User: The target is a 2Fe-2S ferredoxin-type domain-containing protein from Actinomycetota: MSSMVRVTFDPPGLSVDVAPGTTILEAAWAAGVNILATCAGRGTCGNCAVRLLEGEPGRIRPTPKAVLLPKGMYLACLVEVETPITVRARHLVRLPGSSPQ

The starting binder is a nanobody, numbered sequentially along its chain: QVQLQESGGGLVQPGGSLRLSCAASGSSSSPTFMGWYRQAPGKQRELVAAILSDGLTNYADSVKGRFTISRDNAKNTVYLQMNSLKPEDTAVYYCTAGWIGLGRQYWGQGTQVTVSS

This is the structural model for those sequences.
Amino acid sequence: MSSMVRVTFDPPGLSVDVAPGTTILEAAWAAGVNILATCAGRGTCGNCAVRLLEGEPGRIRPTPKAVLLPKGMYLACLVEVETPITVRARHLVRLPGSSPQ
Amino acid sequence: QVQLQESGGGLVQPGGSLRLSCAASGSSSSPTFMGWYRQAPGKQRELVAAILSDGLTNYADSVKGRFTISRDNAKNTVYLQMNSLKPEDTAVYYCTAGWIGLGRQYWGQGTQVTVSS
């Protein structure tokens, strides 16, 4: 059963419906939420971390190197969503080239 | 080194159409995300349309029903078909692409779209 999954980012209050198995990072890009991600999706630096505000983390992709995160935080690049979830990004990036400050 | 090159901008009358293209180069893999943002003078850059590699699309409310995003994975190229253009669509349009394996989102230099009588 292939239902869409609502992923909500708070802030800024944006949501997107994605297929199950989509990562939180891909959902952020599709929603227009610009999460800082500098570790090439390997989960080694923690910059793509999100705090789970509502719902459950889905499948967490394995990584050869553990990253220590505070309780309730997950790496957006490694979490595949399966059910509706609301998250707060640890670091949001200003858009290049013209964003008002 | 990933590079994004936009094309297809220009001047068009209200009610007209334009098709934007953006080719991604410098990576052997296809991006997992491609999309279009726009920025009008004095305003913040905003998402216009997004497309994921599985074909899922998302649109800003202001463009739904008028704009269509599509991609050609063989060419790593994303398109934005803009129909029923309005003066408020006037902006610089920026291509963007993201690779989950690179953990990054890249940006083009922008192409101007002007909708004016």
């Amino acid at each position: 059963m292939s239902s869409m999954v609502r992923v909500t980012f708070d802030p800024p209050g944006l949501s997107v419906d994605v297929a199950p198995g989509t990562t939180i990072l891909e959902a952020a890009w599709a929603a227009g939420v610009n999460i800082l991600a500098t570790c090439a999706g390997r989960g080694t630096c923690g910059n793509c971390a999100v705090r789970l505000l509502e719902g459950e983390p889905g499948r967490i992709r394995p990584t050869p190197k553990a990253v220590l995160l505070p309780k309730g935080m997950y790496l957006a690049c490694l979490v595949e969503v399966e059910t509706p979830i609301t998250v707060r990004a640890r670091h949001l990036v200003r858009l290049p080239g013209s964003s008002p400050q | 080194q990933v590079q994004l090159q936009e094309s297809g901008g220009g001047l068009v009358q209200p009610g007209g159409s334009l098709r934007l293209s953006c080719a991604a180069s410098g990576s052997s893999s296809s991006p997992t995300f491609m999309g279009w943002y726009r920025q009008a003078p004095g305003k913040q850059r905003e998402l216009v349309a997004a497309i994921l590699s599985d074909g899922l699309t998302n649109y800003a409310d202001s463009v739904k029903g008028r704009f269509t995003i599509s991609r050609d994975n063989a060419k790593n190229t994303v398109y934005l078909q803009m129909n029923s253009l309005k003066p408020e669509d006037t902006a610089v349009y920026y291509c963007t692409a993201g690779w989950i394996g690179l953990g990054r989102q890249y940006w083009g230099q922008g192409t101007q779209v002007t909708v004016s009588s």

Where does it sit?

Reply: It covers the target's helix around E26, W29 and A30. CDR2 reaches target M4, V16 and V18, CDR3 reaches target A40 and C77, and the framework meets target L95 and P96. All structures and binding effects here are computed, not measured. Each variant is compared with the parent, the best design so far.

User: In CDR1, F33 rests on target W29, and in CDR3, L102 forms a backbone hydrogen bond with target A40. What would F33W+L102Y do?

Reply: Predicted binding would weaken greatly, with no reliable pose. Both side chains grow, so crowding is plausible, but neither can be singled out.

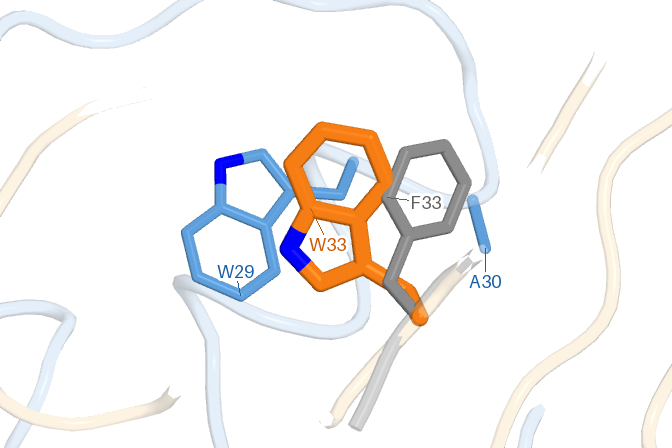
F33W laid onto the parent's pose near target W29 and A30, with the old side chain gray, the new one orange and target residues blue. Each close-up shows one of several predicted models, with close polar atoms joined by dashes; the text counts only contacts that most of the models share.

User: L52 in CDR2 touches target A30, while W99 in CDR3 grazes target W29. Does L52F+W99I tend to improve or spoil binding?

Reply: It is predicted to spoil it badly. No dependable pose emerges, though one guess is that a rigid phenyl ring fits against the helix less easily than leucine.

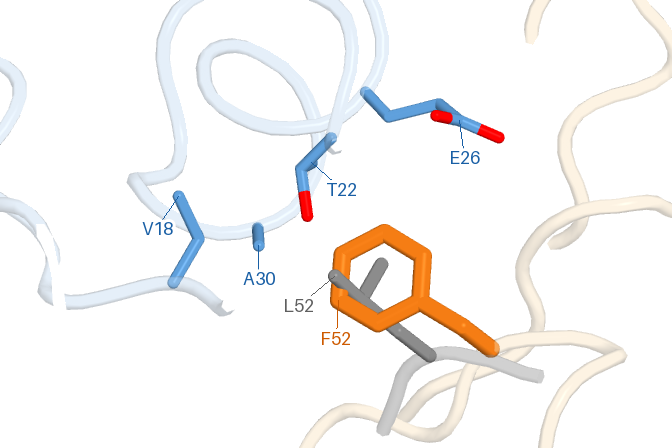
L52F near target V18, T22, E26 and A30.

User: F33 sits on target W29, I100 on target L25, E26 and C77, and L102 bonds to target A40's backbone. Does F33V+I100N+L102R improve binding?

Reply: Yes, in the predictions, and it becomes the parent. V33 contacts target E26, W29 and A30. N100 hydrogen-bonds to target T23 and the backbone of C77, while R102 only skims target A40 and G41. Binder L56 also gains target A19. The smaller valine may let the helix settle closer, and the amide finds polar partners that isoleucine cannot use, though the credit is shared.

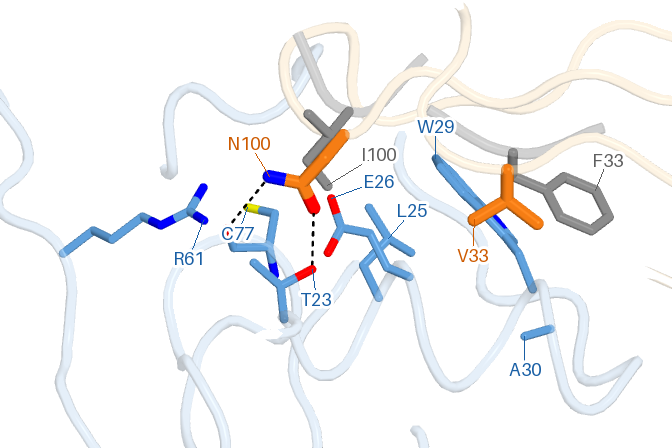
I100N and F33V among target T23, E26, W29, A30 and C77.

User: L52 and N58 both meet target A30, N58 through a backbone hydrogen bond, and N58 also touches target V16. G103 and R104 brush target W29 and A37. How would you characterise the impact of L52N+N58G+G103Y+R104Y?

Reply: The modelled bound state is strongly destabilised, and its geometry is uncertain. CDR2 gives up a hydrophobic side chain and a hydrogen-bonding one while CDR3 gains bulk, and either could be responsible.

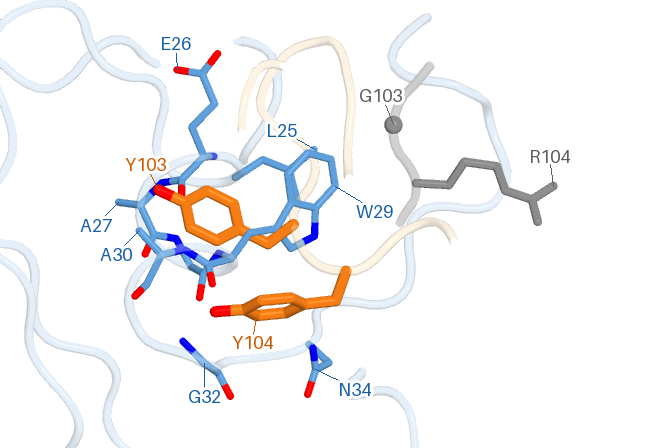
G103Y and R104Y laid onto the parent's pose near target L25, W29 and N34.

User: A50 and L52 lie against target A30, R104 is marginal, and Q105 contacts target W29 and hydrogen-bonds to target N34. Suppose A50T+L52G+R104V+Q105I were introduced?

Reply: Binding would probably be much weaker, and no convincing complex is predicted. Glycine at 52 may leave a gap beside the helix, while threonine at 50 may crowd it.

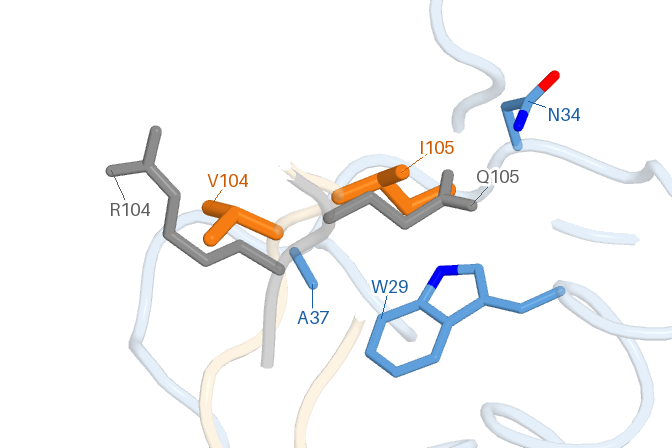
Q105I and R104V laid onto the parent's pose near target W29, N34 and A37.

User: W99 hardly touches target W29, and G101 hardly touches target A40 and G41. Does W99Y+G101S help or hurt?

Reply: It is predicted to help, so both mutations carry forward. Their own contacts stay faint, but hydrogen bonds appear elsewhere: binder T32 to target E26, binder Q44 to the backbone of target S99, and binder R102 to target G41, backbone to backbone. The effect may be indirect, through the shape of CDR3.

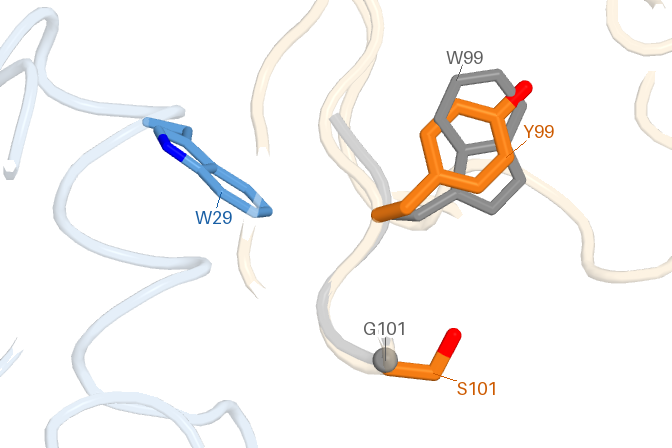
G101S and W99Y with target W29.

User: T32 hydrogen-bonds to target E26, and L56 lies on target M4 and V18. G103 skirts target L25, W29 and A37, and Q105 meets target W29 and N34. Does T32S+L56I+G103S+Q105M improve binding?

Reply: Yes, by prediction, making this the new parent. S32 keeps the bond to target E26, I56 covers target M4, V18 and A19, and S103 remains peripheral. M105 stays on target W29 without the bond to N34, and binder Q44 loses its bond too. Better nonpolar fit may outweigh those losses, since methionine suits an indole face, but no mutation is tested alone.

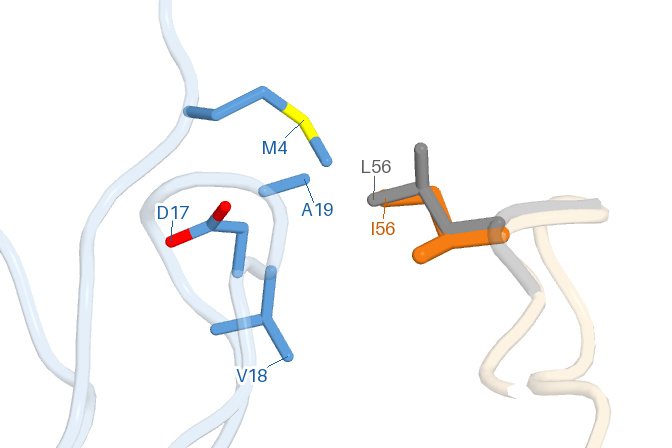
L56I beside target M4, D17, V18 and A19.

User: A50 contacts target A30, while S103 and R104 just reach target W29. What is the impact of A50I+S103W+R104I on the bound state?

Reply: It is predicted to be far less stable, with no trustworthy pose. Isoleucine and tryptophan both replace small residues, and there may be no room for them.

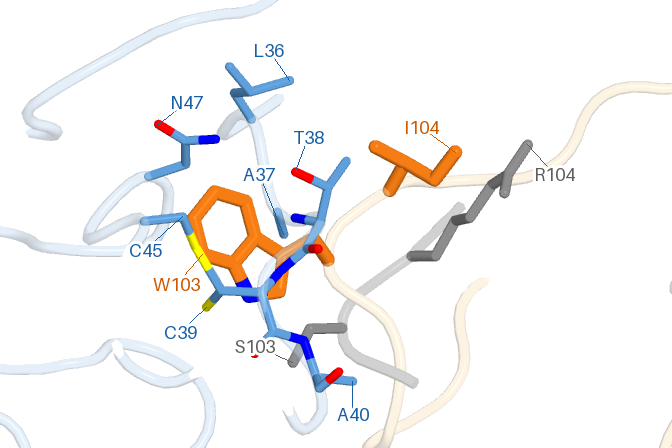
S103W and R104I laid onto the parent's pose near target A37, C39 and A40.

User: Suppose those same positions, by target A30 and W29, took A50L+S103W+R104S instead?

Reply: Binding would likely fall steeply here too, again without a settled pose. Both variants enlarge A50, introduce W103 and remove R104, so these causes cannot be separated.

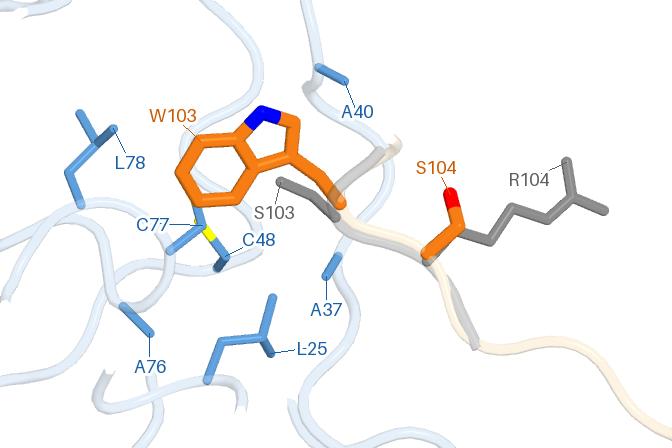
S103W and R104S laid onto the parent's pose near target L25, A37, A40 and C77.

User: N100 hydrogen-bonds to target T23 and C77. G98 and Y99 graze target W29, and S101 grazes target A40. Does G98Y+Y99A+N100W+S101G tend to improve or spoil binding?

Reply: The prediction is that it spoils it severely. Y98 gains contact with target W29 and a hydrogen bond to target N34, but A99 has no steady contact and G101 stays marginal. W100 touches target E26 and C77 without asparagine's hydrogen bonds, and binder S32 loses its bond to E26. Added aromatic contact apparently cannot replace that polar network.

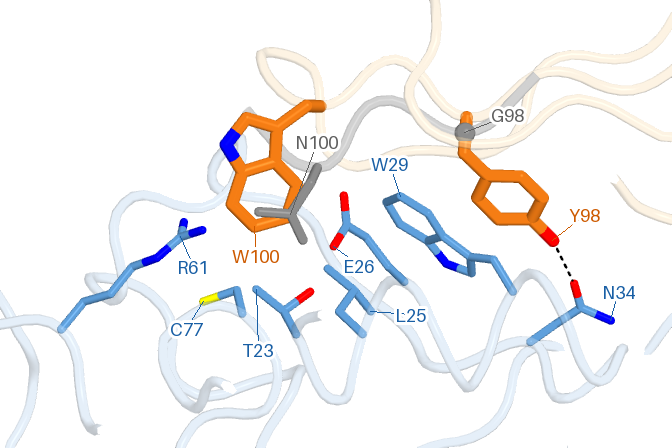
N100W and G98Y among target T23, E26, W29, N34 and C77.

User: Y99W+N100I+S103G+M105Q restores starting residues. N100 bonds to target T23 and C77, M105 lies on target W29, and the others barely reach it. Does this improve binding?

Reply: No, predicted binding is worse. G103 makes a backbone hydrogen bond with target A37, Q105 regains target N34, and W99 stays peripheral. I100 leans on target L25, E26 and W29, but the bonds to T23 and C77 vanish, as does binder S32's bond to E26. This again suggests that the polar contacts around N100 matter.

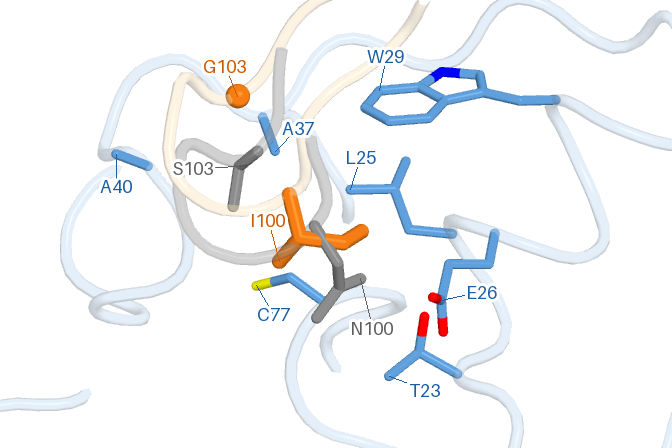
N100I and S103G among target T23, L25, E26, A37 and C77.

User: S32 hydrogen-bonds to target E26, while G98 and S101 lightly touch target W29 and A40, respectively. How does S32R+G98E+S101E affect the bound state?

Reply: It is greatly destabilised in the model, which finds no clear pose. Arginine could pair with target E26 in principle, but may be too long here, and the new glutamates could repel that same residue.

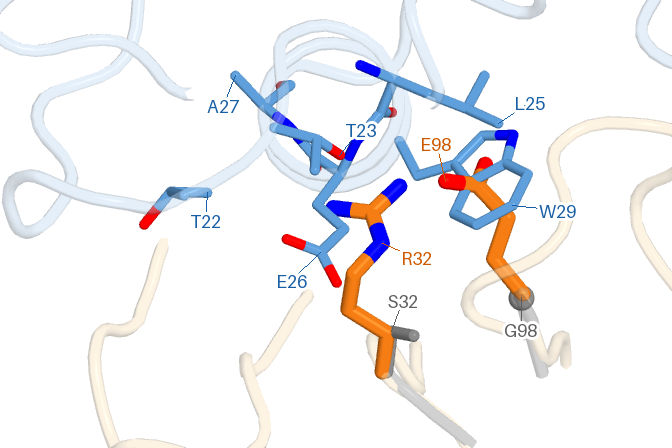
S32R and G98E laid onto the parent's pose near target T23, E26 and W29.

User: With S32 bonded to target E26 and I56 on target M4, V18 and A19, what would S32H+I56M do?

Reply: Predicted binding would drop sharply, leaving the pose unresolved. Serine and threonine both reach target E26 from position 32, so a small hydroxyl side chain may fit where histidine does not. Methionine could also contribute.

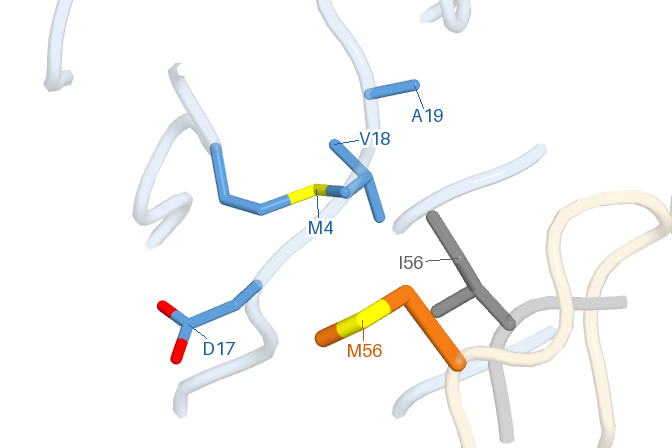
I56M beside target M4, V18 and A19.

User: L52 contacts target V18 and A30, and M105 contacts target W29. Does L52K+M105R help or hurt?

Reply: It is expected to hurt a great deal, and no credible pose is found. Both mutations put charges on nonpolar contacts, where shedding water is probably costly.

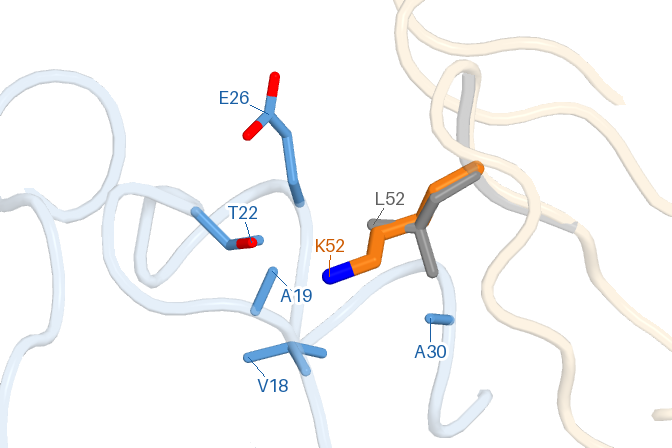
L52K laid onto the parent's pose near target V18, E26 and A30.

User: I56 spans target M4, V18 and A19, and R102 only brushes target A40. Does I56Y+R102F improve binding?

Reply: No, it is predicted to weaken it. F102 forms backbone hydrogen bonds with target A40 and G41, but Y56 keeps only target M4, and binder N58 loses contact with target V16. The ring seems to fit this patch less well than a compact branched chain.

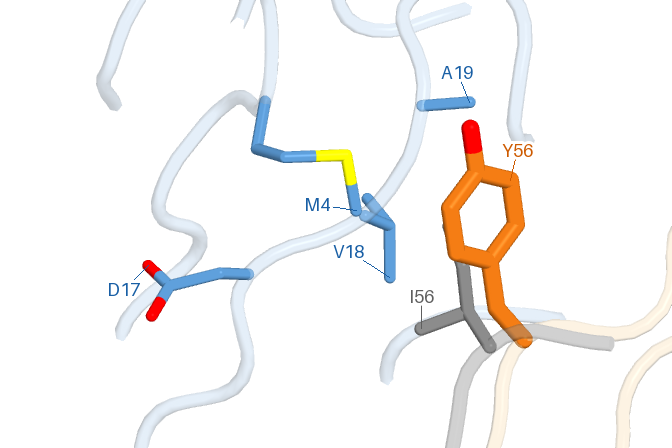
I56Y beside target M4, V18 and A19.

User: N58 touches target V16 and hydrogen-bonds to the backbone of target A30, while G98 grazes target W29. How would you characterise N58K+G98W?

Reply: The computed bound state is heavily destabilised, with no reliable placement. Lysine may fail to reproduce the short amide's bond, and tryptophan may overfill the space at glycine.

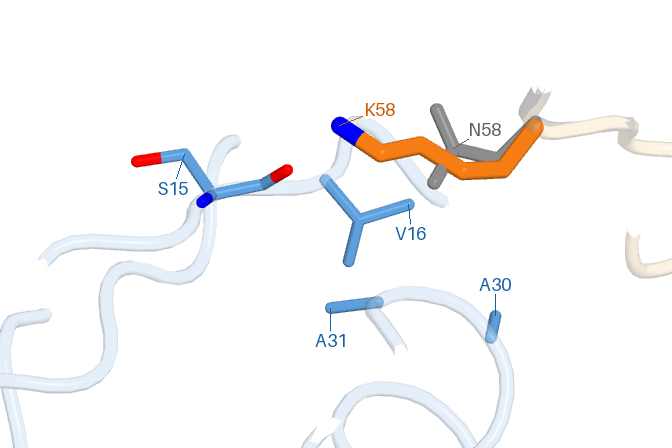
N58K laid onto the parent's pose near target V16, A30 and A31.

User: Which design comes out best, and what does this target want?

Reply: The best combines F33V+I100N+L102R, W99Y+G101S and T32S+L56I+G103S+Q105M. It has a confidently modelled interface and is predicted to bind far better than the start.

Its sequence is: QVQLQESGGGLVQPGGSLRLSCAASGSSSSPSVMGWYRQAPGKQRELVAAILSDGITNYADSVKGRFTISRDNAKNTVYLQMNSLKPEDTAVYYCTAGYNSRSRMYWGQGTQVTVSS

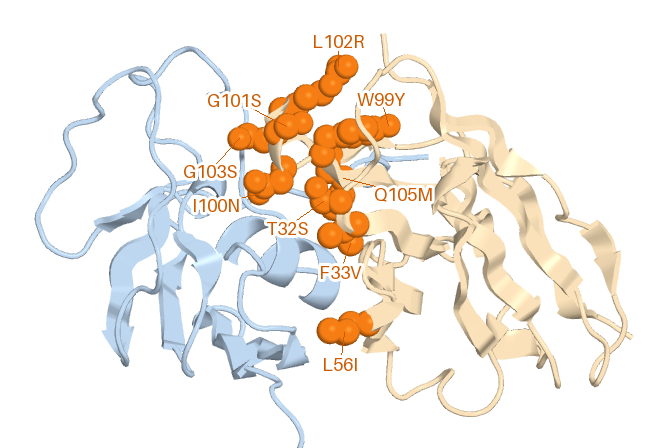
The final complex, with the target pale blue, the binder pale orange and side chains that differ from the start as orange spheres.

Because mutations always come in groups, preferences at single positions are inferences. The predictions favor short polar side chains around target T23, E26 and C77: serine or threonine at binder position 32, and asparagine at 100. They also favor N58 for its bond to the backbone of target A30.

Nonpolar contacts favor modest size: binder V33 and M105 on target W29, A50 and L52 on target A30, and I56 on target M4, V18 and A19. In the unchanged framework, Y37, R45 and W107 hold target L95, L47 meets target G32, and Y37 and Q39 hydrogen-bond to target N34 and the backbone of G97, respectively.

The predictions argue against added bulk at binder positions 32, 33, 50, 98 and 103, a ring at 56, charges at 52 and 105, and hydrophobic replacements for N100. Every variant replacing L52, N58 or R104 fares much worse, although R104's faint contacts do not explain why. Overall, they favor a close fit of compact side chains around the helix, with its neighbouring hydrogen bonds kept intact.